# Substitutions in a minibinder against an XdhC family protein

The starting design is a helical minibinder of 63 residues, modelled with its third helix lying against an XdhC family protein from Sulfuriflexus mobilis. All structures and binding effects described here are computed estimates that await experimental testing.

Target sequence: MLIIGAGELARRVAQLALMLDYAVTLCDPRPEYVNGWEVEGTVQVSTAPETFLPAFAPDPQTVVLALAHAPQLEDAALAAALQTKAFYIGALGSQKNQQARLQRLQRMGLSPQQRARLHGPVGLDIGSRTPAEIAIAITAALIAARNTAAQTLPQTARQHG

Starting binder: PVSPEGRAAAGEALRRPEERERVRRALRRMRETPGTPASERVYAYFYWANRYYDEEELEEILR

Predicted complex (target, then binder):
Amino acid sequence: MLIIGAGELARRVAQLALMLDYAVTLCDPRPEYVNGWEVEGTVQVSTAPETFLPAFAPDPQTVVLALAHAPQLEDAALAAALQTKAFYIGALGSQKNQQARLQRLQRMGLSPQQRARLHGPVGLDIGSRTPAEIAIAITAALIAARNTAAQTLPQTARQHG
Amino acid sequence: PVSPEGRAAAGEALRRPEERERVRRALRRMRETPGTPASERVYAYFYWANRYYDEEELEEILR
């Protein structure tokens, strides 16, 4: 899992993701945010996320979460991630924030199919209020997305667990 | 995705003076201290409210 943007919500998401056996990398180009990050078992990178994304090399099991609520920090990285085989790409913000973001991504040259892969507002709508509850809603959305993908695959190859 | 029920419930919650003040404080903190680590619980009220309303909508609700 790649998390873009350090913060209280990102910290809770990282903690839950570690419990779910994700390898977690935090990327934030702002040194004060990386220096304040205290989640044991994560990798921290203090570079521009769009620059780091090729080195991270997202694969079909990779999750990318933009949790900074900062378009100038996230837009180029989301554009790069949407061109990869990453399993799940999500971002914070309201539906109105998402529509504005999708328009910016279109102006950056992303296709309708690429933009359709961006989950926003990220997480299930379950009445979450606290950072921990919002992080639960985000990680539950990842589980739901995985199970939906498994249901659309042929089941004949999955005879034993 | 955002349900109409979830958006309506958030709008109703933001009519309460305590909830309005919590979100107003979070918006003010975010504007006054850009680059401050988001470790403070005050930002949780922004992320919750911002799921349903963008910054412009929140400013109008909180007037």

Along that helix, binder Y47 rests on target L9 and L92, W48 lies against target R129, and R51 and Y52 form hydrogen bonds with the target loop spanning V122 to D125. Further along, binder D54 forms a salt bridge with target K96. Every substitution below is made in the binder, and each design is compared with the parent sequence, meaning the best one so far.

## P1N+G6R+Y45E

Binder P1 grazes target P121 and D125, G6 grazes target D125, and Y45 has no steady partner. What effect would you predict for P1N+G6R+Y45E on complex formation?

Complex formation is predicted to be favoured, and this design becomes the parent sequence. Binder R6 lies against target D125 and I126 and hydrogen-bonds to the D125 backbone, while binder N1 and E45 make only glancing contact. Arginine's reach is a plausible source of the gain, but the three substitutions cannot be judged separately.

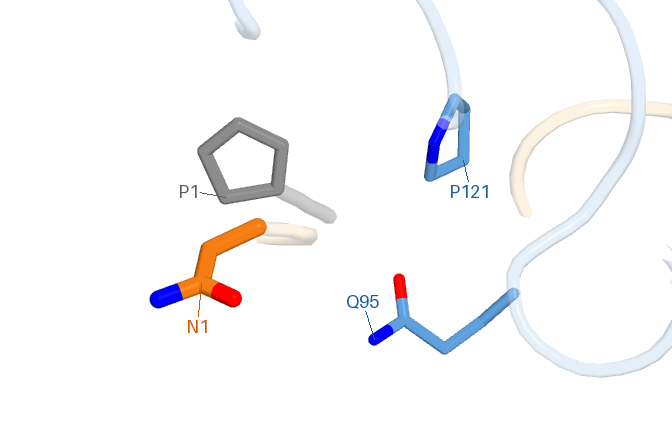
P1N beside target Q95 and P121, with the old side chain in gray, the new one in orange and target residues in blue. Each close-up shows one of several predicted models, with close polar atoms joined by dashes; some don't hold up in repeat predictions, and the text doesn't count them.

## N50F

Binder N50, in the third helix, now only brushes target H69, G93, S94 and N97. If the N50F variant were made, would it lose grip on the target?

No, its grip is expected to tighten, and N50F is carried forward. Binder F50 makes a backbone-to-backbone hydrogen bond with target S94, and binder Y47 gains a bond to the backbone of target G93. The ring itself supplies neither bond, so it may help by changing how the helix seats.

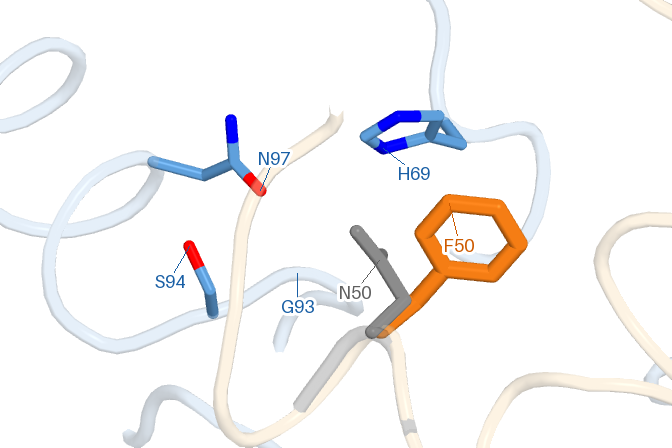
N50F with target H69, G93, S94 and N97.

## P37L+F50I

Binder P37 begins the third helix against target E32 and Y33, while F50 bonds to target S94. Does P37L+F50I improve complementarity at the interface?

No, predicted binding worsens, and the parent sequence stands. Binder L37 keeps both neighbours and adds a backbone hydrogen bond to target Y33, but I50 loses the bond to target S94. A β-branched isoleucine may sit poorly in this helix, although removing the proline could also be responsible.

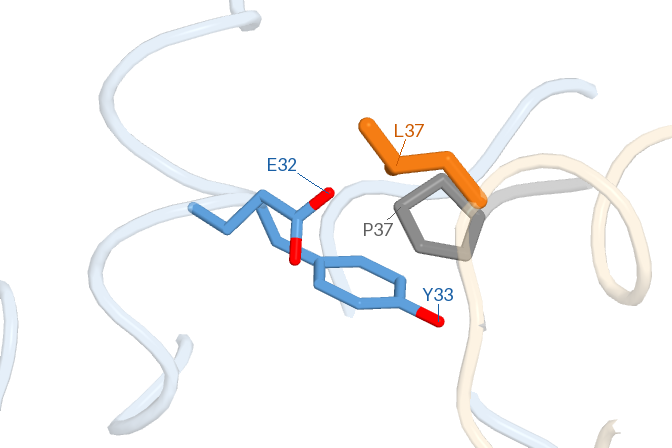
P37L with target E32 and Y33.

## E19D

Binder E19, in the second helix, forms a salt bridge with target R129. How would you expect E19D to affect complex formation?

Complex formation is predicted to be disfavoured, so E19 stays. Binder D19 hardly reaches target R129. Aspartate has the same charge but is one methylene shorter, probably too short for the bridge in this pose.

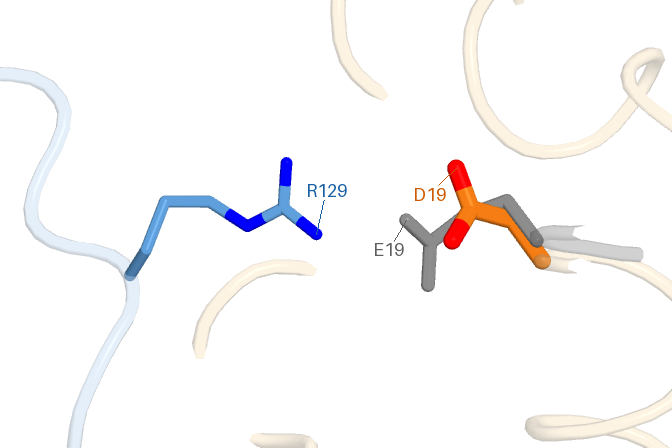
E19D with target R129.

## E40D

Binder E40, in the third helix, forms a salt bridge with target R30 and leans on target Y33. Would the E40D variant lose grip?

No, its modelled grip tightens, and E40D joins the parent sequence. Binder D40 gives up the bridge, settles against target G7 and Y33, and hydrogen-bonds to the backbone of target E8. A shorter side chain seems to fit better here, near the start of a target helix where backbone amides are exposed.

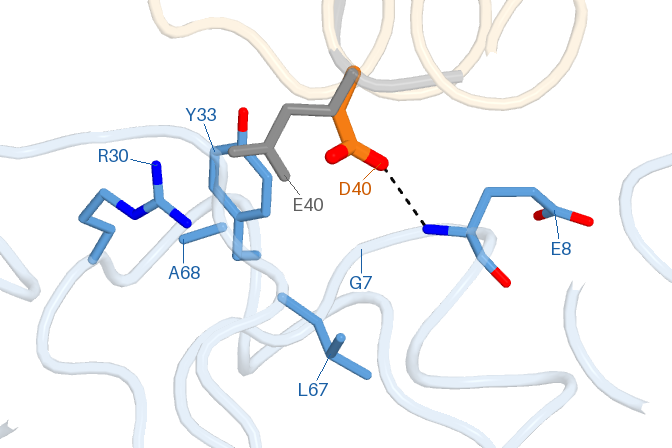
E40D with target G7, E8, R30 and Y33.

## P37H

Binder P37 still rests on target E32 and Y33. Does P37H make the two surfaces more complementary?

No, computed binding worsens, and proline is retained. Binder H37 touches target Y33 and bonds to it through the backbone, but leaves target E32, while binder D40 loses its contact with target Y33. Compact, rigid proline may position the start of the helix better than a bulkier residue can.

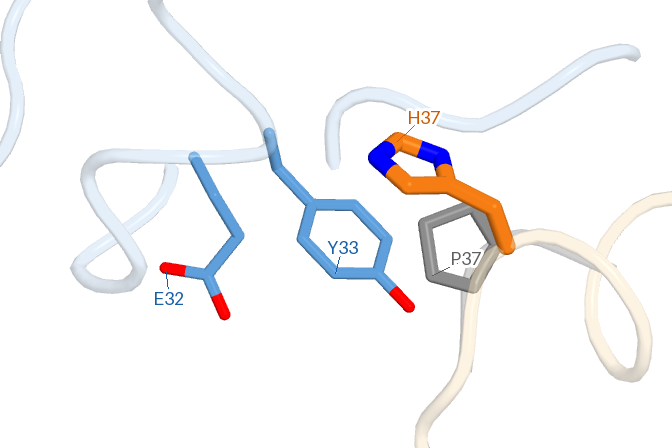
P37H with target E32 and Y33.

## R6Q

Binder R6, in the first helix, stretches along target D125, I126 and G127 and bonds to the D125 backbone. What would R6Q do to complex formation?

It is predicted to leave complex formation about the same, and the parent sequence keeps R6. Binder Q6 touches only target D125, while binder R51 shifts a hydrogen bond from the backbone of target L124 to that of V122. The extra contacts of binder R6 apparently add little in this setting.

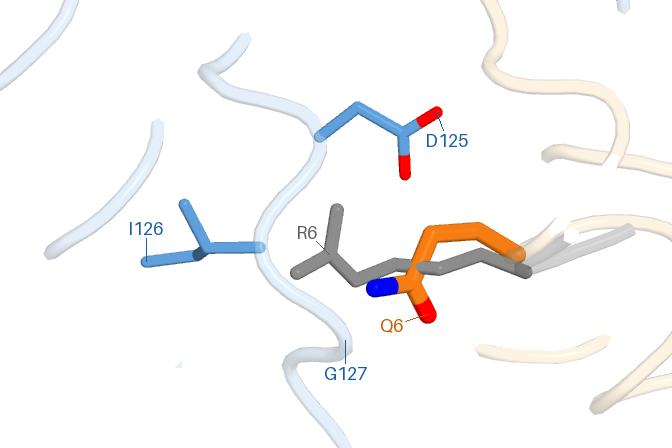
R6Q with target D125, I126 and G127.

## D40T+D54N

Binder D40 contacts target G7, E8 and Y33, and D54, in the loop after the third helix, lies against target K96. If the D40T+D54N variant were made, would its hold loosen?

No, its hold is predicted to tighten, and both substitutions are carried forward. Binder T40 nestles against target A68, and N54 keeps target K96 while adding a backbone hydrogen bond to target S94. Binder G35, T36 and P37 gain contacts with target R30, Y33 and A6, respectively. This reseating may outweigh the loss of the bridge from binder E19 to target R129, though neither substitution can take sole credit.

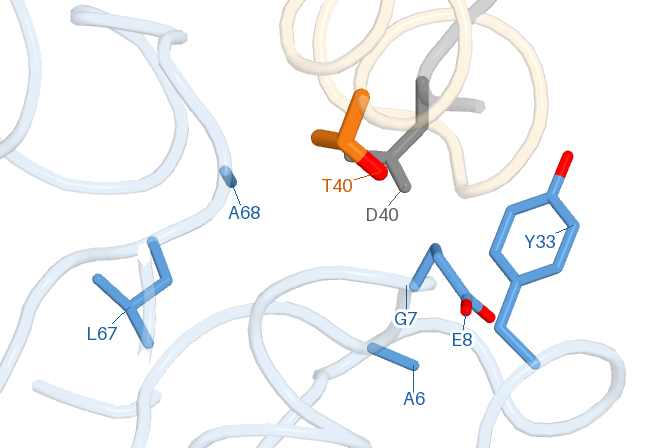
D40T with target G7, E8, Y33 and A68.

## R6K+P37I

Binder R6 now adds a salt bridge to its contacts with target D125, and P37 fits against target A6, G7 and Y33. Does R6K+P37I improve the fit?

No, predicted binding worsens greatly, and neither is kept. Binder K6 preserves the packing and the backbone bond but loses the salt bridge, and I37 retains only target Y33. Binder G35, T36 and T40 also lose their previous partners. Since R6Q was tolerated earlier, disruption around the proline is the likelier cause, but this pair cannot prove it.

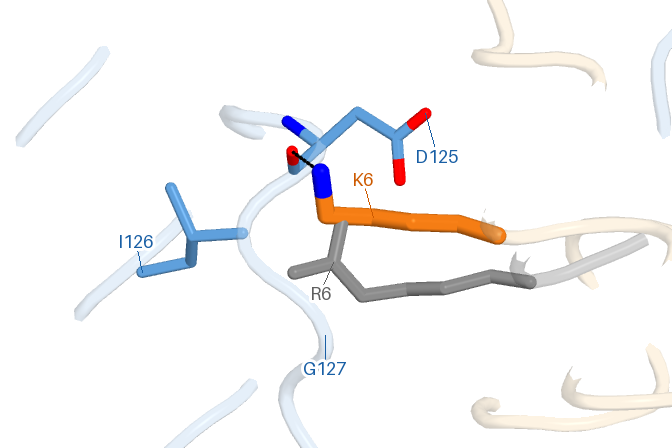
R6K with target D125, I126 and G127.

## T40E

Binder T40 sits against target A68. What outcome would you predict for T40E on complex formation?

Complex formation is predicted to be strongly disfavoured, so T40 stays. Binder E40 forms a salt bridge with target R30 and a hydrogen bond with target Y33, but binder G35 loses its bond to target R30. The long side chain probably displaces the neighbouring binder loop, at a cost its new polar contacts do not repay.

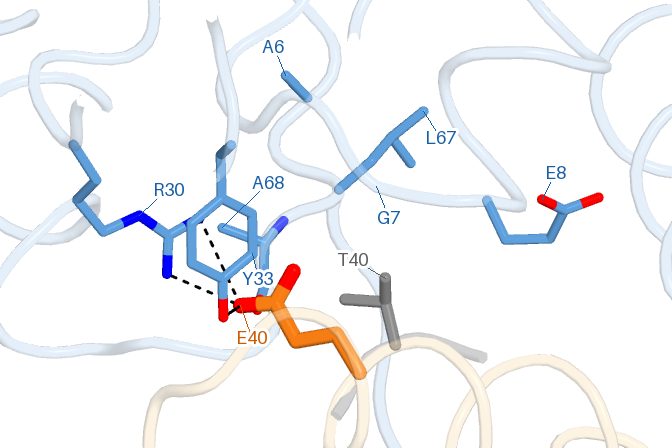
T40E with target R30, Y33 and A68.

## T40D+Y47S+Y53H

Binder T40 touches target A68, Y47 now lies against target S128 and I134, and loop residue Y53 skims target S94 and N97. Would T40D+Y47S+Y53H cost the binder its grip?

Yes, its computed grip loosens sharply, and the design is set aside. Binder D40 returns to target G7, E8 and Y33, S47 keeps only target I134, and H53 grazes target S94. Losing a large aromatic surface and the bond from binder G35 to target R30 could both contribute, and the individual effects remain unresolved.

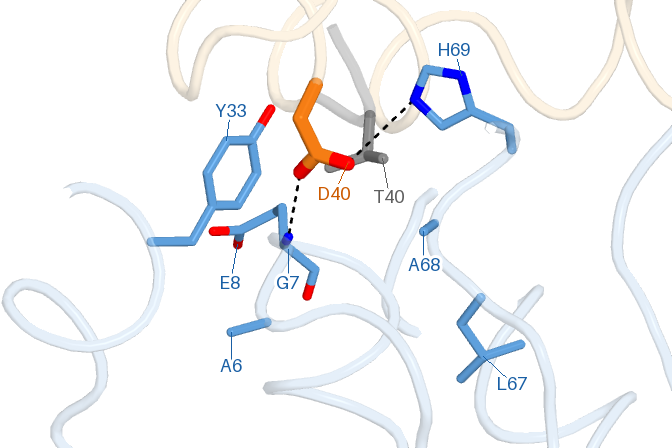
T40D with target G7, E8, Y33 and A68.

## P34G+T36V

In the loop before the third helix, binder P34 brushes target R30 and A70, and T36 rests on target Y33. Does P34G+T36V improve complementarity?

No, modelled binding is far worse, and the parent sequence is unchanged. Binder G34 makes a backbone hydrogen bond to target Q72, V36 moves to target A68 and H69, and G35 releases target R30. Added flexibility, the missing threonine hydroxyl or both may steer the loop into a less useful position.

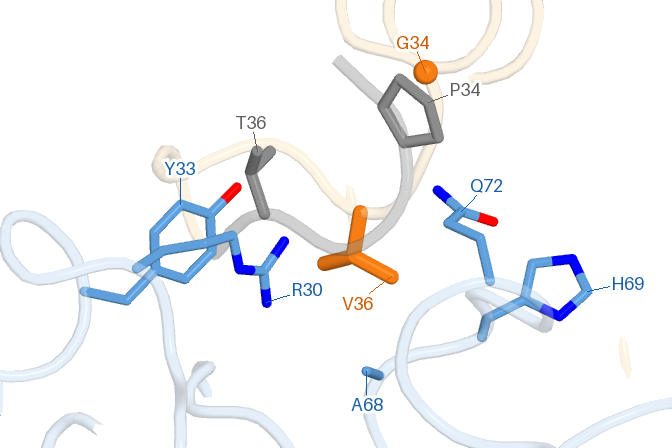
P34G+T36V with target R30, Y33, A68, H69 and Q72.

## G35A

In the same loop, the backbone of binder G35 hydrogen-bonds to target R30. How would G35A affect complex formation?

The prediction is that complex formation is heavily disfavoured, so glycine remains. Binder A35 bonds to target Y33 instead, T36 leaves that ring, and P37 loses target A6 and G7. Glycine may allow a backbone shape or close approach that even a methyl group hinders.

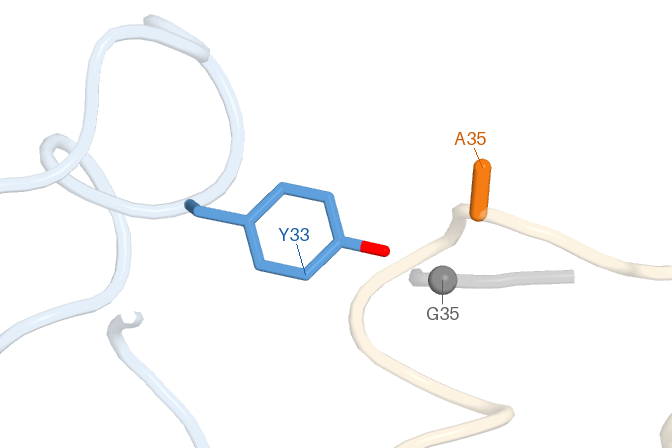
G35A with target Y33, showing the old binder superimposed on the new pose.

## R51F

Binder R51, late in the third helix, lies on target P121 and hydrogen-bonds to the backbone of target G123. If the R51F variant were made, would it lose grip?

Yes, its grip is expected to loosen greatly, and R51 is retained. Binder F51 rests against target P121 and D125, but its ring cannot replace the hydrogen bond, and binder R6 loses its bridge to target D125. This target loop appears to need a long hydrogen-bond donor as well as packing.

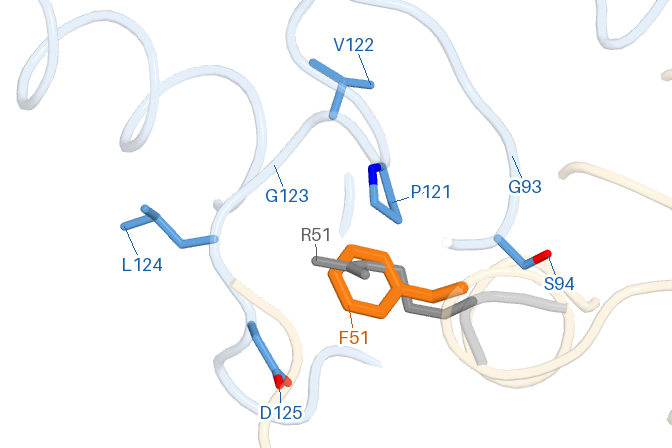
R51F with target P121, G123 and D125.

## R6Y+P37F+R51N

Binder R6 runs along target D125 to G127, P37 meets target A6, G7 and Y33, and R51 engages target P121 and G123. Does R6Y+P37F+R51N give a better-matched interface?

No, predicted binding falls steeply, and none is adopted. Binder Y6 and F37 keep the same packing partners, but Y6 lacks the salt bridge and hydrogen bond to target D125, and N51 only grazes the target. Asparagine may be too short to replace arginine, though the other substitutions could share the blame.

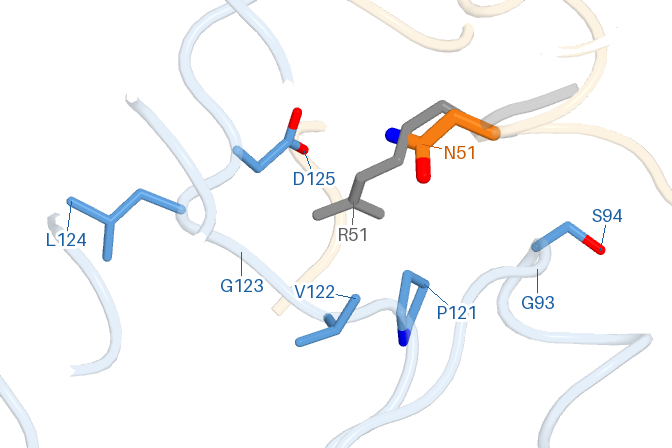
R51N with target G93, S94, P121, G123 and D125.

## R6E+P34D+A44M

Binder R6 pairs with target D125, P34 lightly touches target R30 and A70, and A44, midway along the third helix, sits against target L9. What would you predict for complex formation with R6E+P34D+A44M?

Complex formation is predicted to be strongly disfavoured, and the parent sequence stands. The binder cannot be placed reliably, so there are no contacts to explain the result. Repulsion between binder E6 and target D125, or crowding by methionine, is only conjecture.

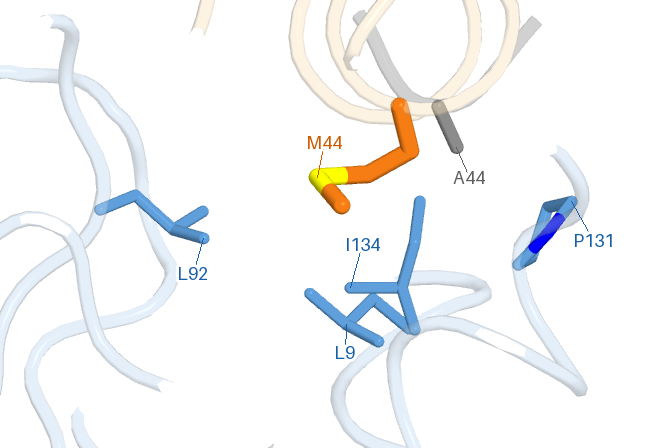
A44M with target L9, L92, P131 and I134.

## The resulting design

The best design overall is the one produced by D40T+D54N. It differs from the start by P1N+G6R+E40T+Y45E+N50F+D54N and is predicted to bind far better, with a confidently modelled interface.

Final binder: NVSPERRAAAGEALRRPEERERVRRALRRMRETPGTPASTRVYAEFYWAFRYYNEEELEEILR

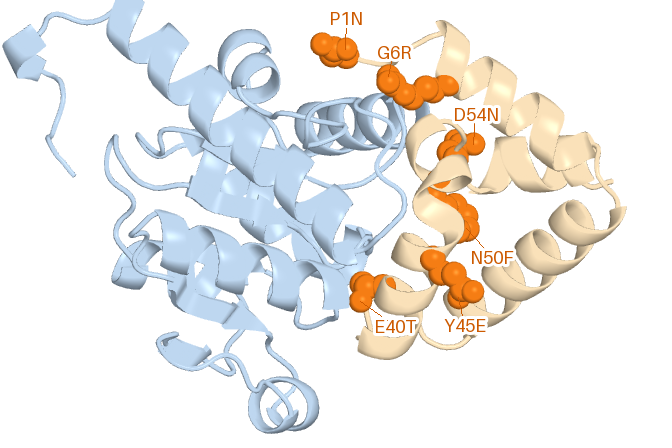
The whole final complex, with the target in pale blue, the binder in pale orange and side chains that differ from the start as orange spheres.

## What this target wants from a binder

The predictions favour an aromatic face on the third helix. Binder Y43 meets target L9, H69 and L92, Y47 meets target S128 and I134, and W48 meets target R129, although none was changed alone. Phenylalanine is favoured at binder position 50, whose backbone bonds to target S94, and position 51 appears to need arginine's reach to the backbone of target G123.

Where that helix begins, the predictions favour small residues with particular shapes: binder G35 against target R30, P37 against target A6, G7 and Y33, and a short side chain such as T40 against target A68. Elsewhere, binder S3, R6 and Y52 surround target D125, though glutamine served about equally at position 6 in an earlier parent sequence. The polar binder residues N54, E55 and E57 together cover target H69, S94, K96 and N97.

The predictions argue against enlarging binder G35, replacing P37, placing glutamate at position 40 or removing the long donor at position 51. They favour keeping the helix and its preceding loop seated over gaining an extra salt bridge that shifts them.